The target was a CBS domain-containing protein from Synergistales.

Target sequence: MDIVAQDLMQKDLTVLLKDDLVIDAVKMFYIHKVTGVPVIEGDWHLVGFISESDILKATLPTYLEAITSSAFLSKEGELIFFDKIHDIGLKRVEEFMTKEVIYVDPTTSLISVVDLMMRKRVKRLPVVENGRFVGMIDRCAFCEFLMERGVLSE

Starting minibinder sequence: SPEIQEILDKYREWYDKYGDDEDYPERDKIGMAQRVLIRGLAKNEEEAEKLAEELFQRVKKYVEEKRKRR

A model of the two together, with the target as the first chain:
Amino acid sequence: MDIVAQDLMQKDLTVLLKDDLVIDAVKMFYIHKVTGVPVIEGDWHLVGFISESDILKATLPTYLEAITSSAFLSKEGELIFFDKIHDIGLKRVEEFMTKEVIYVDPTTSLISVVDLMMRKRVKRLPVVENGRFVGMIDRCAFCEFLMERGVLSE
Amino acid sequence: SPEIQEILDKYREWYDKYGDDEDYPERDKIGMAQRVLIRGLAKNEEEAEKLAEELFQRVKKYVEEKRKRR
């Protein structure tokens, strides 16, 4: 008997639209206690994934700026950092999202799901069926599976 | 409000294009509820779901009336 992504997934339909604001993404992370959210358009077509890391990378200086300016790590640098976060918050999610989204279909095997999550270091894995976002597999779903099937209870 | 109007405009367009799918109305109500919640138009999920239902009915009515025009 094969355990597949459909058996692991939650119907967690927490999503952003590609033209939502970055501040909306931050609020979604806060309200739902997640570190990343799928981005959809129209008919729930998956078009991206945005994470806290994507937003933070947009606020940090480039490599060259970092090595030539110790002032960035000073109080002046903090003010610049917070101004940058404010400006980015008013921009659209699609500007910062990952467009090459790692996802699985409902029939993907448990082992393939686990392998993909570990190799790609993803915490939340979208499930897509016929081009449409249908659910999420969180890292905790694996732990929940182990407990419910009695794998760890004996 | 301008935030409500933005939500209505977007979902009117999407419903006109995709609304014939059996599952589409339930998904859009969820998306609308999320938008009203994160934009502060509702204080909690229960209020957000009620407002989203009201807005979705306005979306549906608008599109159905638009489709009847010559």

All structures and binding outcomes here were computed rather than measured.

## Round 1: E6Y/R27M

In the starting binder, the first template, E6 had no steady target contact, while R27 lay against target W44 and hydrogen-bonded to the backbone of target F133. The predicted verdict on E6Y/R27M was greatly reduced binding. No reliable pose emerged. Methionine cannot reproduce arginine's hydrogen bond, a plausible cause, although E6Y may have contributed.

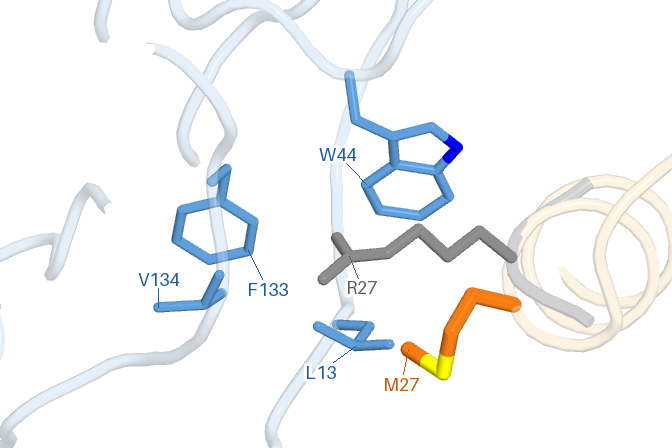
R27M overlaid on the template pose near target W44 and F133, with the old side chain gray, the new one orange and target residues blue. The close-ups each come from a single predicted structure, whose polar contacts are dashed; the text counts only contacts that most of the models share.

## Round 2: K10Y/Q34P/R35L/I38E

Binder K10 and R35 formed salt bridges with target D19 and D20, respectively. Q34 hydrogen-bonded to the target backbone, and I38 rested against target D24 and M28. Binding was modelled for K10Y/Q34P/R35L/I38E, which hurt it severely. The binder could not be placed confidently. Lost salt bridges, a helical proline and an acid beside target D24 were all possible causes.

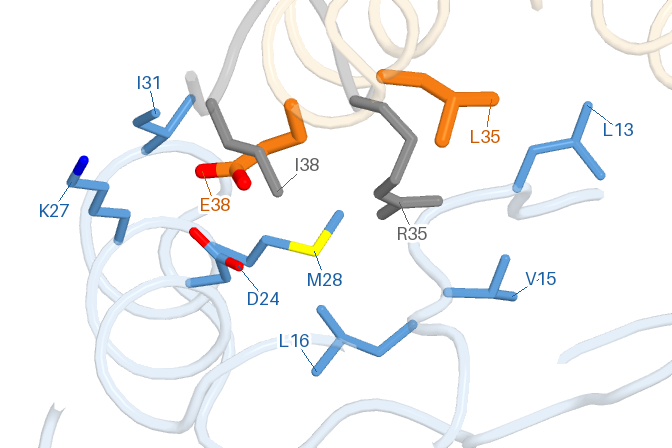
I38E and R35L with target V15, D24, K27 and M28.

## Round 3: Q34I/R35Y

Binder Q34 hydrogen-bonded to the backbone of target L13 and V15, and R35 engaged target V15, L17 and D20. The Q34I/R35Y variant was predicted to bind far worse. Its pose was uncertain, perhaps because isoleucine has no polar side chain and tyrosine no positive charge.

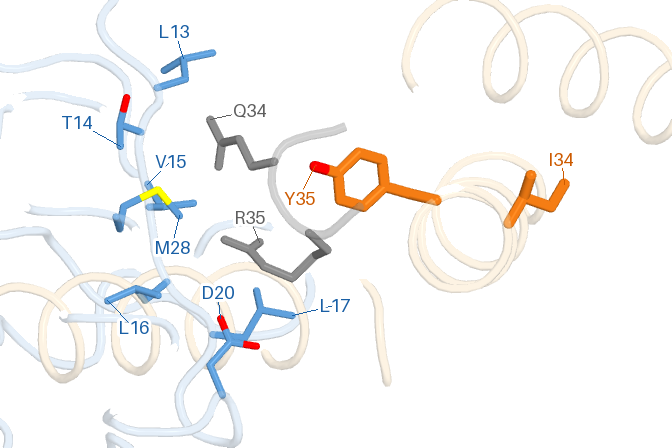
R35Y and Q34I overlaid on the template pose near target L13, V15 and D20.

## Round 4: Q34N

Q34N alone shortened the side chain that reached the backbone of target L13 and V15. This variant was expected to bind much less tightly than the template. No dependable pose was found. Asparagine keeps the amide, but in this template it may have fallen short of needed hydrogen bonds.

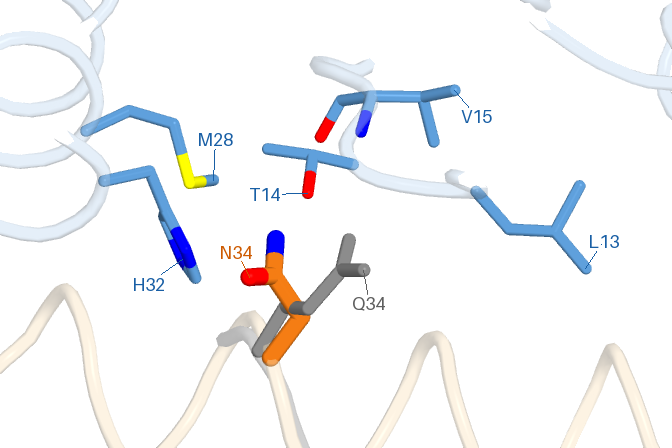
Q34N overlaid on the template pose near target L13, V15 and M28.

## Round 5: D28L

Binder D28, in the second helix, hydrogen-bonded to target W44. With D28L in place, the modelled binder appeared to outbind the template. L28 made no steady contact, but binder Y24 gained packing and a backbone hydrogen bond with target G42, while K10 lost its packing against target L17. The benefit was therefore probably indirect. This variant became the template.

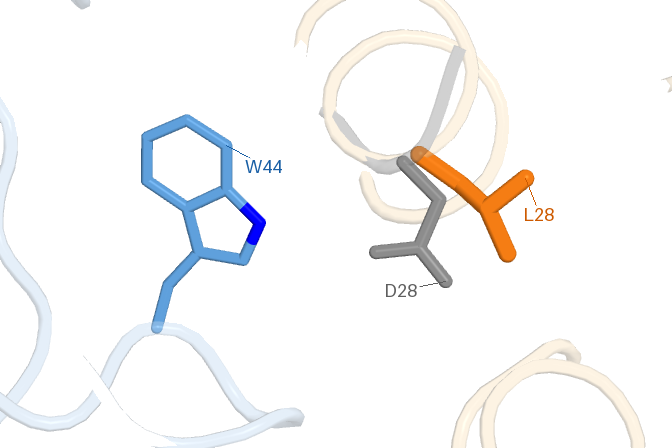
D28L with target W44.

## Round 6: Y18F/R27Q

Binder Y18 lay against target G42 and D43. R27 engaged target W44 and F133, close to the like charge of target R132. The computed affinity of Y18F/R27Q was far lower than the template's. The pose was unresolved. Any relief of repulsion was apparently outweighed by losing arginine's reach, the tyrosine hydroxyl, or both.

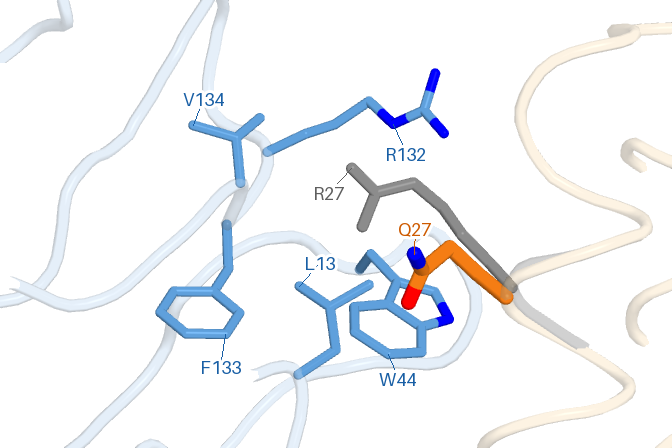
R27Q overlaid on the template pose near target W44, R132 and F133.

## Round 7: D21N/R27P/L37F/R39V

Besides R27, this round changed binder D21, paired with target R132; L37, touching target I31; and R39, paired with target D20 and D24. The computed verdict on D21N/R27P/L37F/R39V was sharply reduced binding. No credible complex emerged. Removing salt bridges and putting proline into the second helix could each have been responsible.

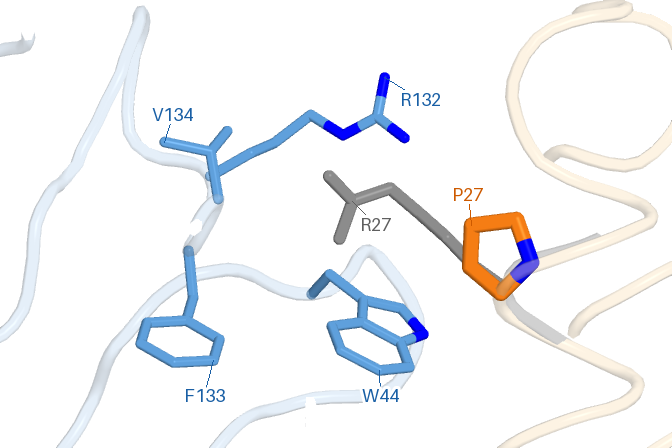
R27P overlaid on the template pose near target W44, R132 and F133.

## Round 8: W14F/Y24W/R27L/G31V

Binder W14 touched target L17 and G42, Y24 bonded to target G42, R27 engaged target W44 and F133, and G31 grazed target W44. Binding was predicted for W14F/Y24W/R27L/G31V, which weakened it greatly. Without a trustworthy pose the cause remained open, although R27's hydrogen-bonding group had again been removed.

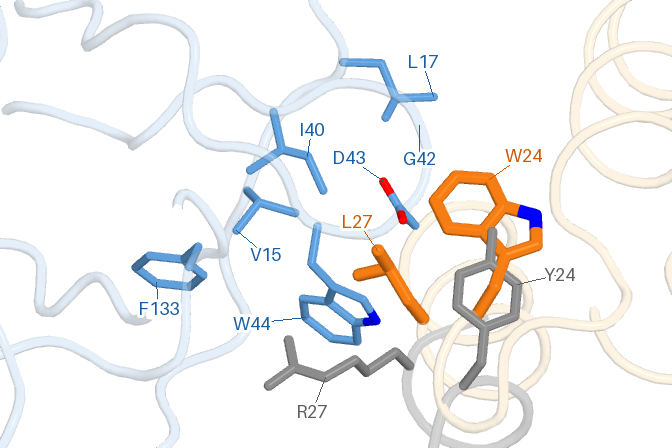
R27L and Y24W with target G42, D43, W44 and F133.

## Round 9: W14F/G31Y/N44S/K66L

Binder W14 rested on target L17 and G42, G31 scarcely reached target W44, and binder N44 and K66 had no steady contacts. By prediction, the W14F/G31Y/N44S/K66L variant bound better, and it became the template.

F14 kept the tryptophan's partners, while Y31 settled against target V15, L17 and W44. Binder K10 gained a salt bridge to target D20 as R39 lost one, and Y24 and I38 added packing against target W44 and I31, respectively. An aromatic ring filling the space above glycine was the likeliest explanation, though G31Y was not tested alone.

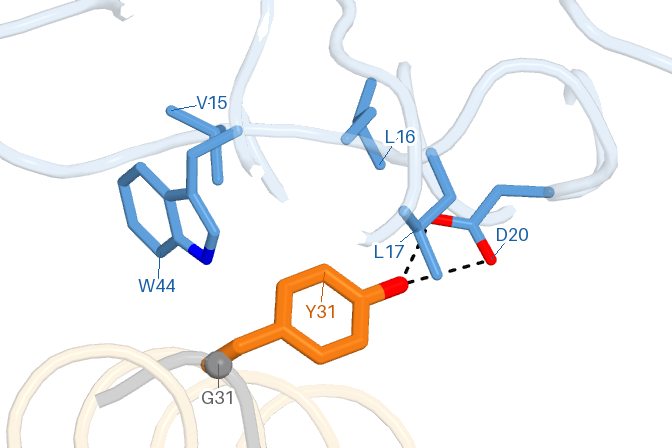
G31Y with target V15, L17, D20 and W44.

## Round 10: F14M/Y24K

Binder F14 touched target L17 and G42, while Y24 lay against target G42 and W44, hydrogen-bonding to the former's backbone. F14M/Y24K was predicted to bind much less tightly than the template. M14 retained only target L17, and K24 had no steady partner. Binder K10 also lost target D20, and Y31 lost target V15, although R27 gained packing against target R132. The two rings had probably helped seat the binder on the target's G42 loop.

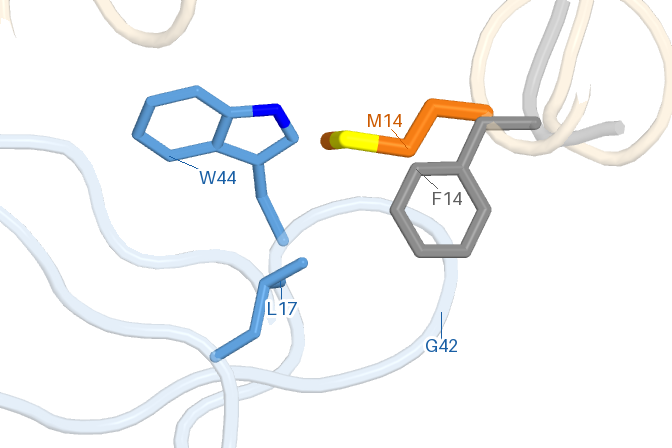
F14M with target L17, G42 and W44.

## Round 11: Y31K

Binder Y31 covered target V15, L17 and W44. With Y31K in place, the binder appeared in prediction to fall far short of the template. It adopted no convincing pose. A flexible, charged side chain presumably suited this hydrophobic patch much less than a ring did.

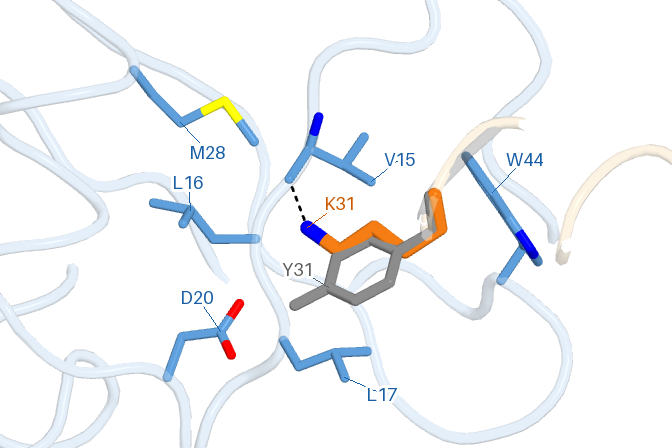
Y31K with target V15, L17 and W44.

## Round 12: Y18V/I38M

Binder Y18 touched target G42 and D43, and I38 nestled among D24, K27, M28 and I31 of a target helix. The modelled affinity of Y18V/I38M was much lower than the template's. Placement was uncertain. Valine may have been too short for the loop, or methionine a poorer fit against the helix.

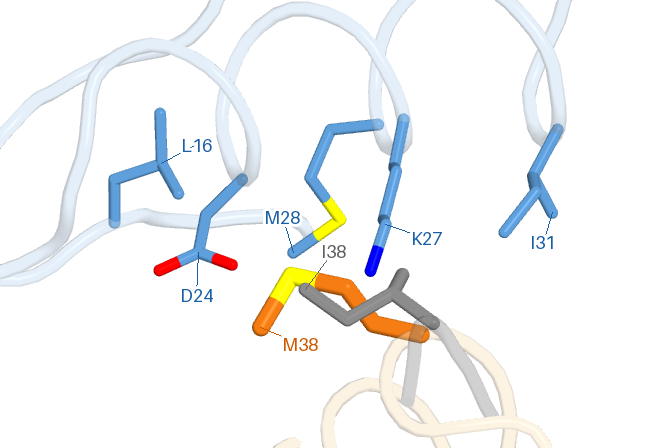
I38M with target D24, K27, M28 and I31.

## Round 13: K10M

Binder K10, in the first helix, formed salt bridges with target D19 and D20. The predicted verdict on K10M was greatly reduced binding. M10 merely brushed target L17. Because methionine is similar in length but neutral, the result pointed to the importance of charge beside this acidic pair.

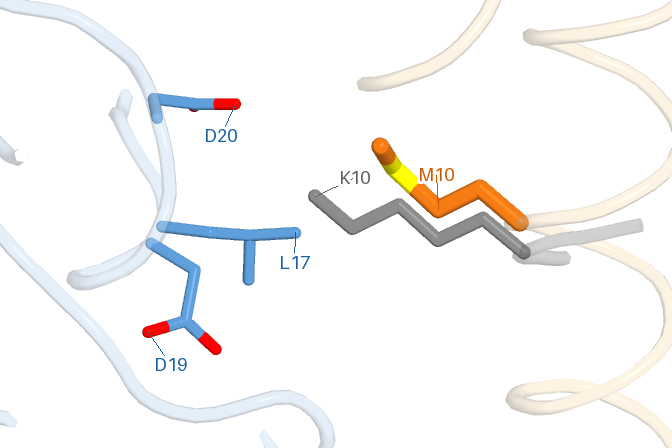
K10M with target L17, D19 and D20.

## Round 14: Y24I/L37P/I38L/R39Q

Binder Y24 engaged target G42 and W44, L37 and I38 leaned on the target helix bearing I31, and R39 paired with target D24. Binding was computed for Y24I/L37P/I38L/R39Q, which hurt it badly. No reliable pose remained. Proline may have distorted the second helix, compounding the removal of a hydrogen bond and a salt bridge.

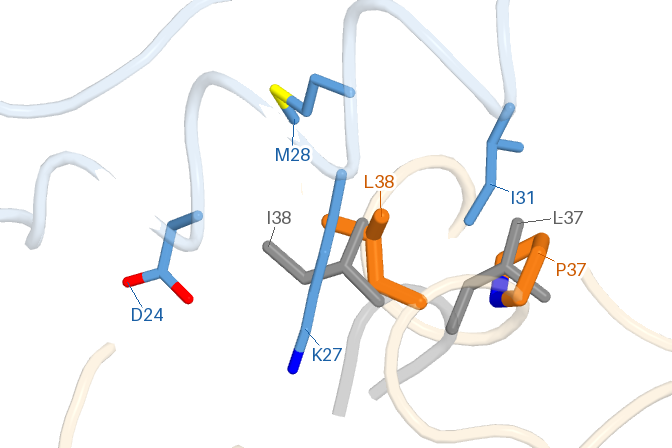
I38L and L37P with target D24, K27, M28 and I31.

## Round 15: Y31F/R35E

Binder Y31 lay on target V15, L17 and W44, and R35 paired with target D20 and D24. The Y31F/R35E variant was expected to bind far worse. Its position was unresolved. Repulsion between glutamate and the target's aspartates seemed likely, but the missing tyrosine hydroxyl could also have mattered.

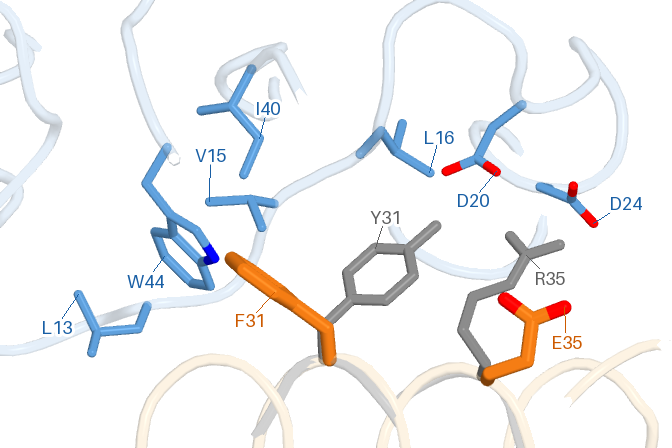
Y31F and R35E overlaid on the template pose near target V15, D20, D24 and W44.

## Round 16: I7M/L37H

Binder I7 had no steady target contact, and L37 rested against target I31. I7M/L37H was predicted to bind more tightly than the template, and replaced it. M7 likewise lacked a steady partner, H37 only grazed target I31, and binder Y31 lost its packing against target V15. These contacts did not explain the gain.

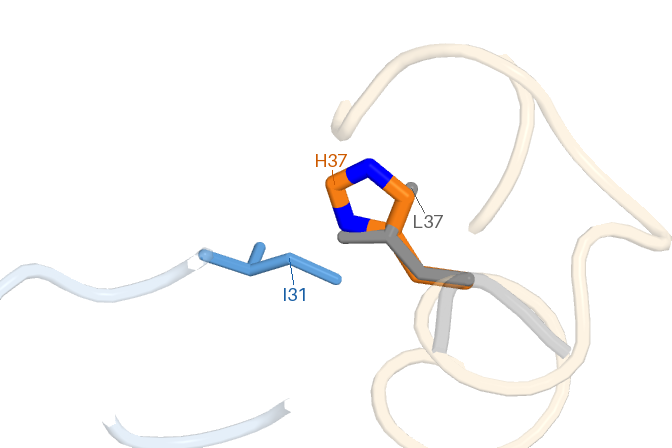
L37H with target I31.

## Round 17: Q34N/R35M

Binder Q34 hydrogen-bonded to the backbone of target L13 and V15 and touched target M28. R35 bonded to the target's V15 backbone and paired with its D20. With Q34N/R35M in place, the binder was predicted to outbind the template, and both substitutions were carried forward.

N34 lay against target M28 and M35 against target D20, without the former polar bonds, so the contacts offered no clear reason. Q34N alone had fared badly in round 4, suggesting that its effect depended on M35 or on the intervening substitutions.

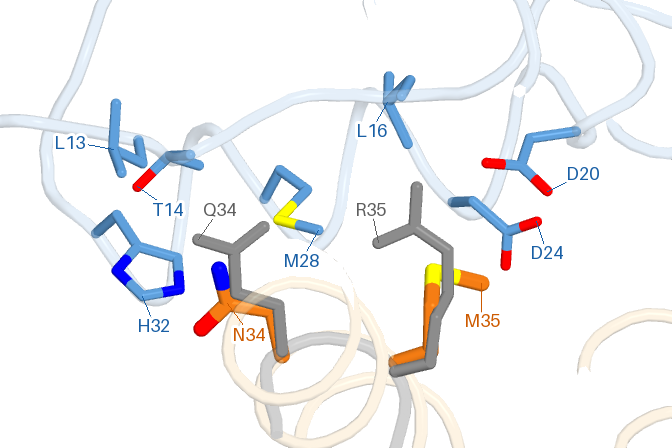
Q34N and R35M with target L13, D20, D24 and M28.

## Round 18: F14L

Binder F14 sat against target L17 and G42. The computed affinity of F14L was about the same as that of the template, which was retained. L14 touched both residues only lightly, suggesting that close aromatic packing here was dispensable.

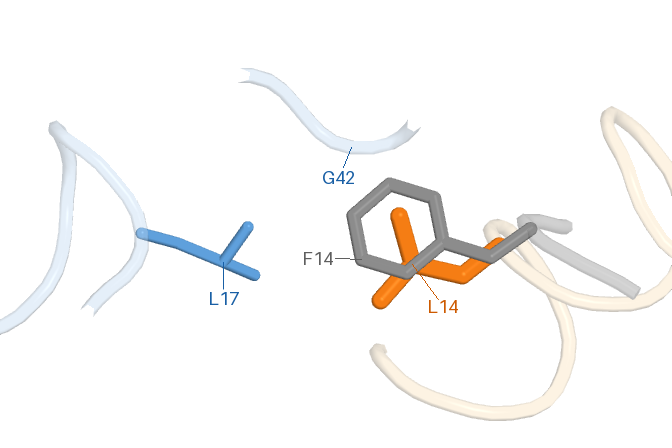
F14L with target L17 and G42.

## The final design

The best design came from round 17 and carried I7M/W14F/D28L/G31Y/Q34N/R35M/L37H/N44S/K66L. It was predicted to bind far better than the start, with a confidently modelled interface.

Final sequence: SPEIQEMLDKYREFYDKYGDDEDYPERLKIYMANMVHIRGLAKSEEEAEKLAEELFQRVKKYVEELRKRR

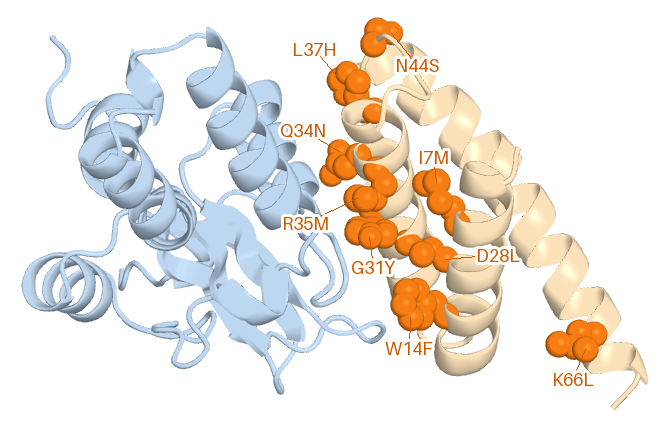
The final complex, with the target pale blue, the binder pale orange and side chains that differ from the start as orange spheres.

## What the target wanted

The predictions favored binder tyrosines at 18 and 24 against the target's G42–W44 loop, and another at 31, which finally touched target L17 and hydrogen-bonded to target D20. Binder I30 met target L13, I38 fitted the target helix around M28, and position 14 accepted phenylalanine or leucine. Complementary charges accompanied this packing: binder K10, D21 and R39 faced target D19, R132 and D24, respectively. Binder R27 spanned target W44 and the F133 backbone, and every variant replacing it fared poorly, though none changed it alone.

Positions 34 and 35 depended on context, eventually accepting asparagine and methionine together. The predictions argued against neutralizing K10 or placing lysine at 31 and, less conclusively, against proline in the second helix or acids at 35 and 38, facing the target's aspartates.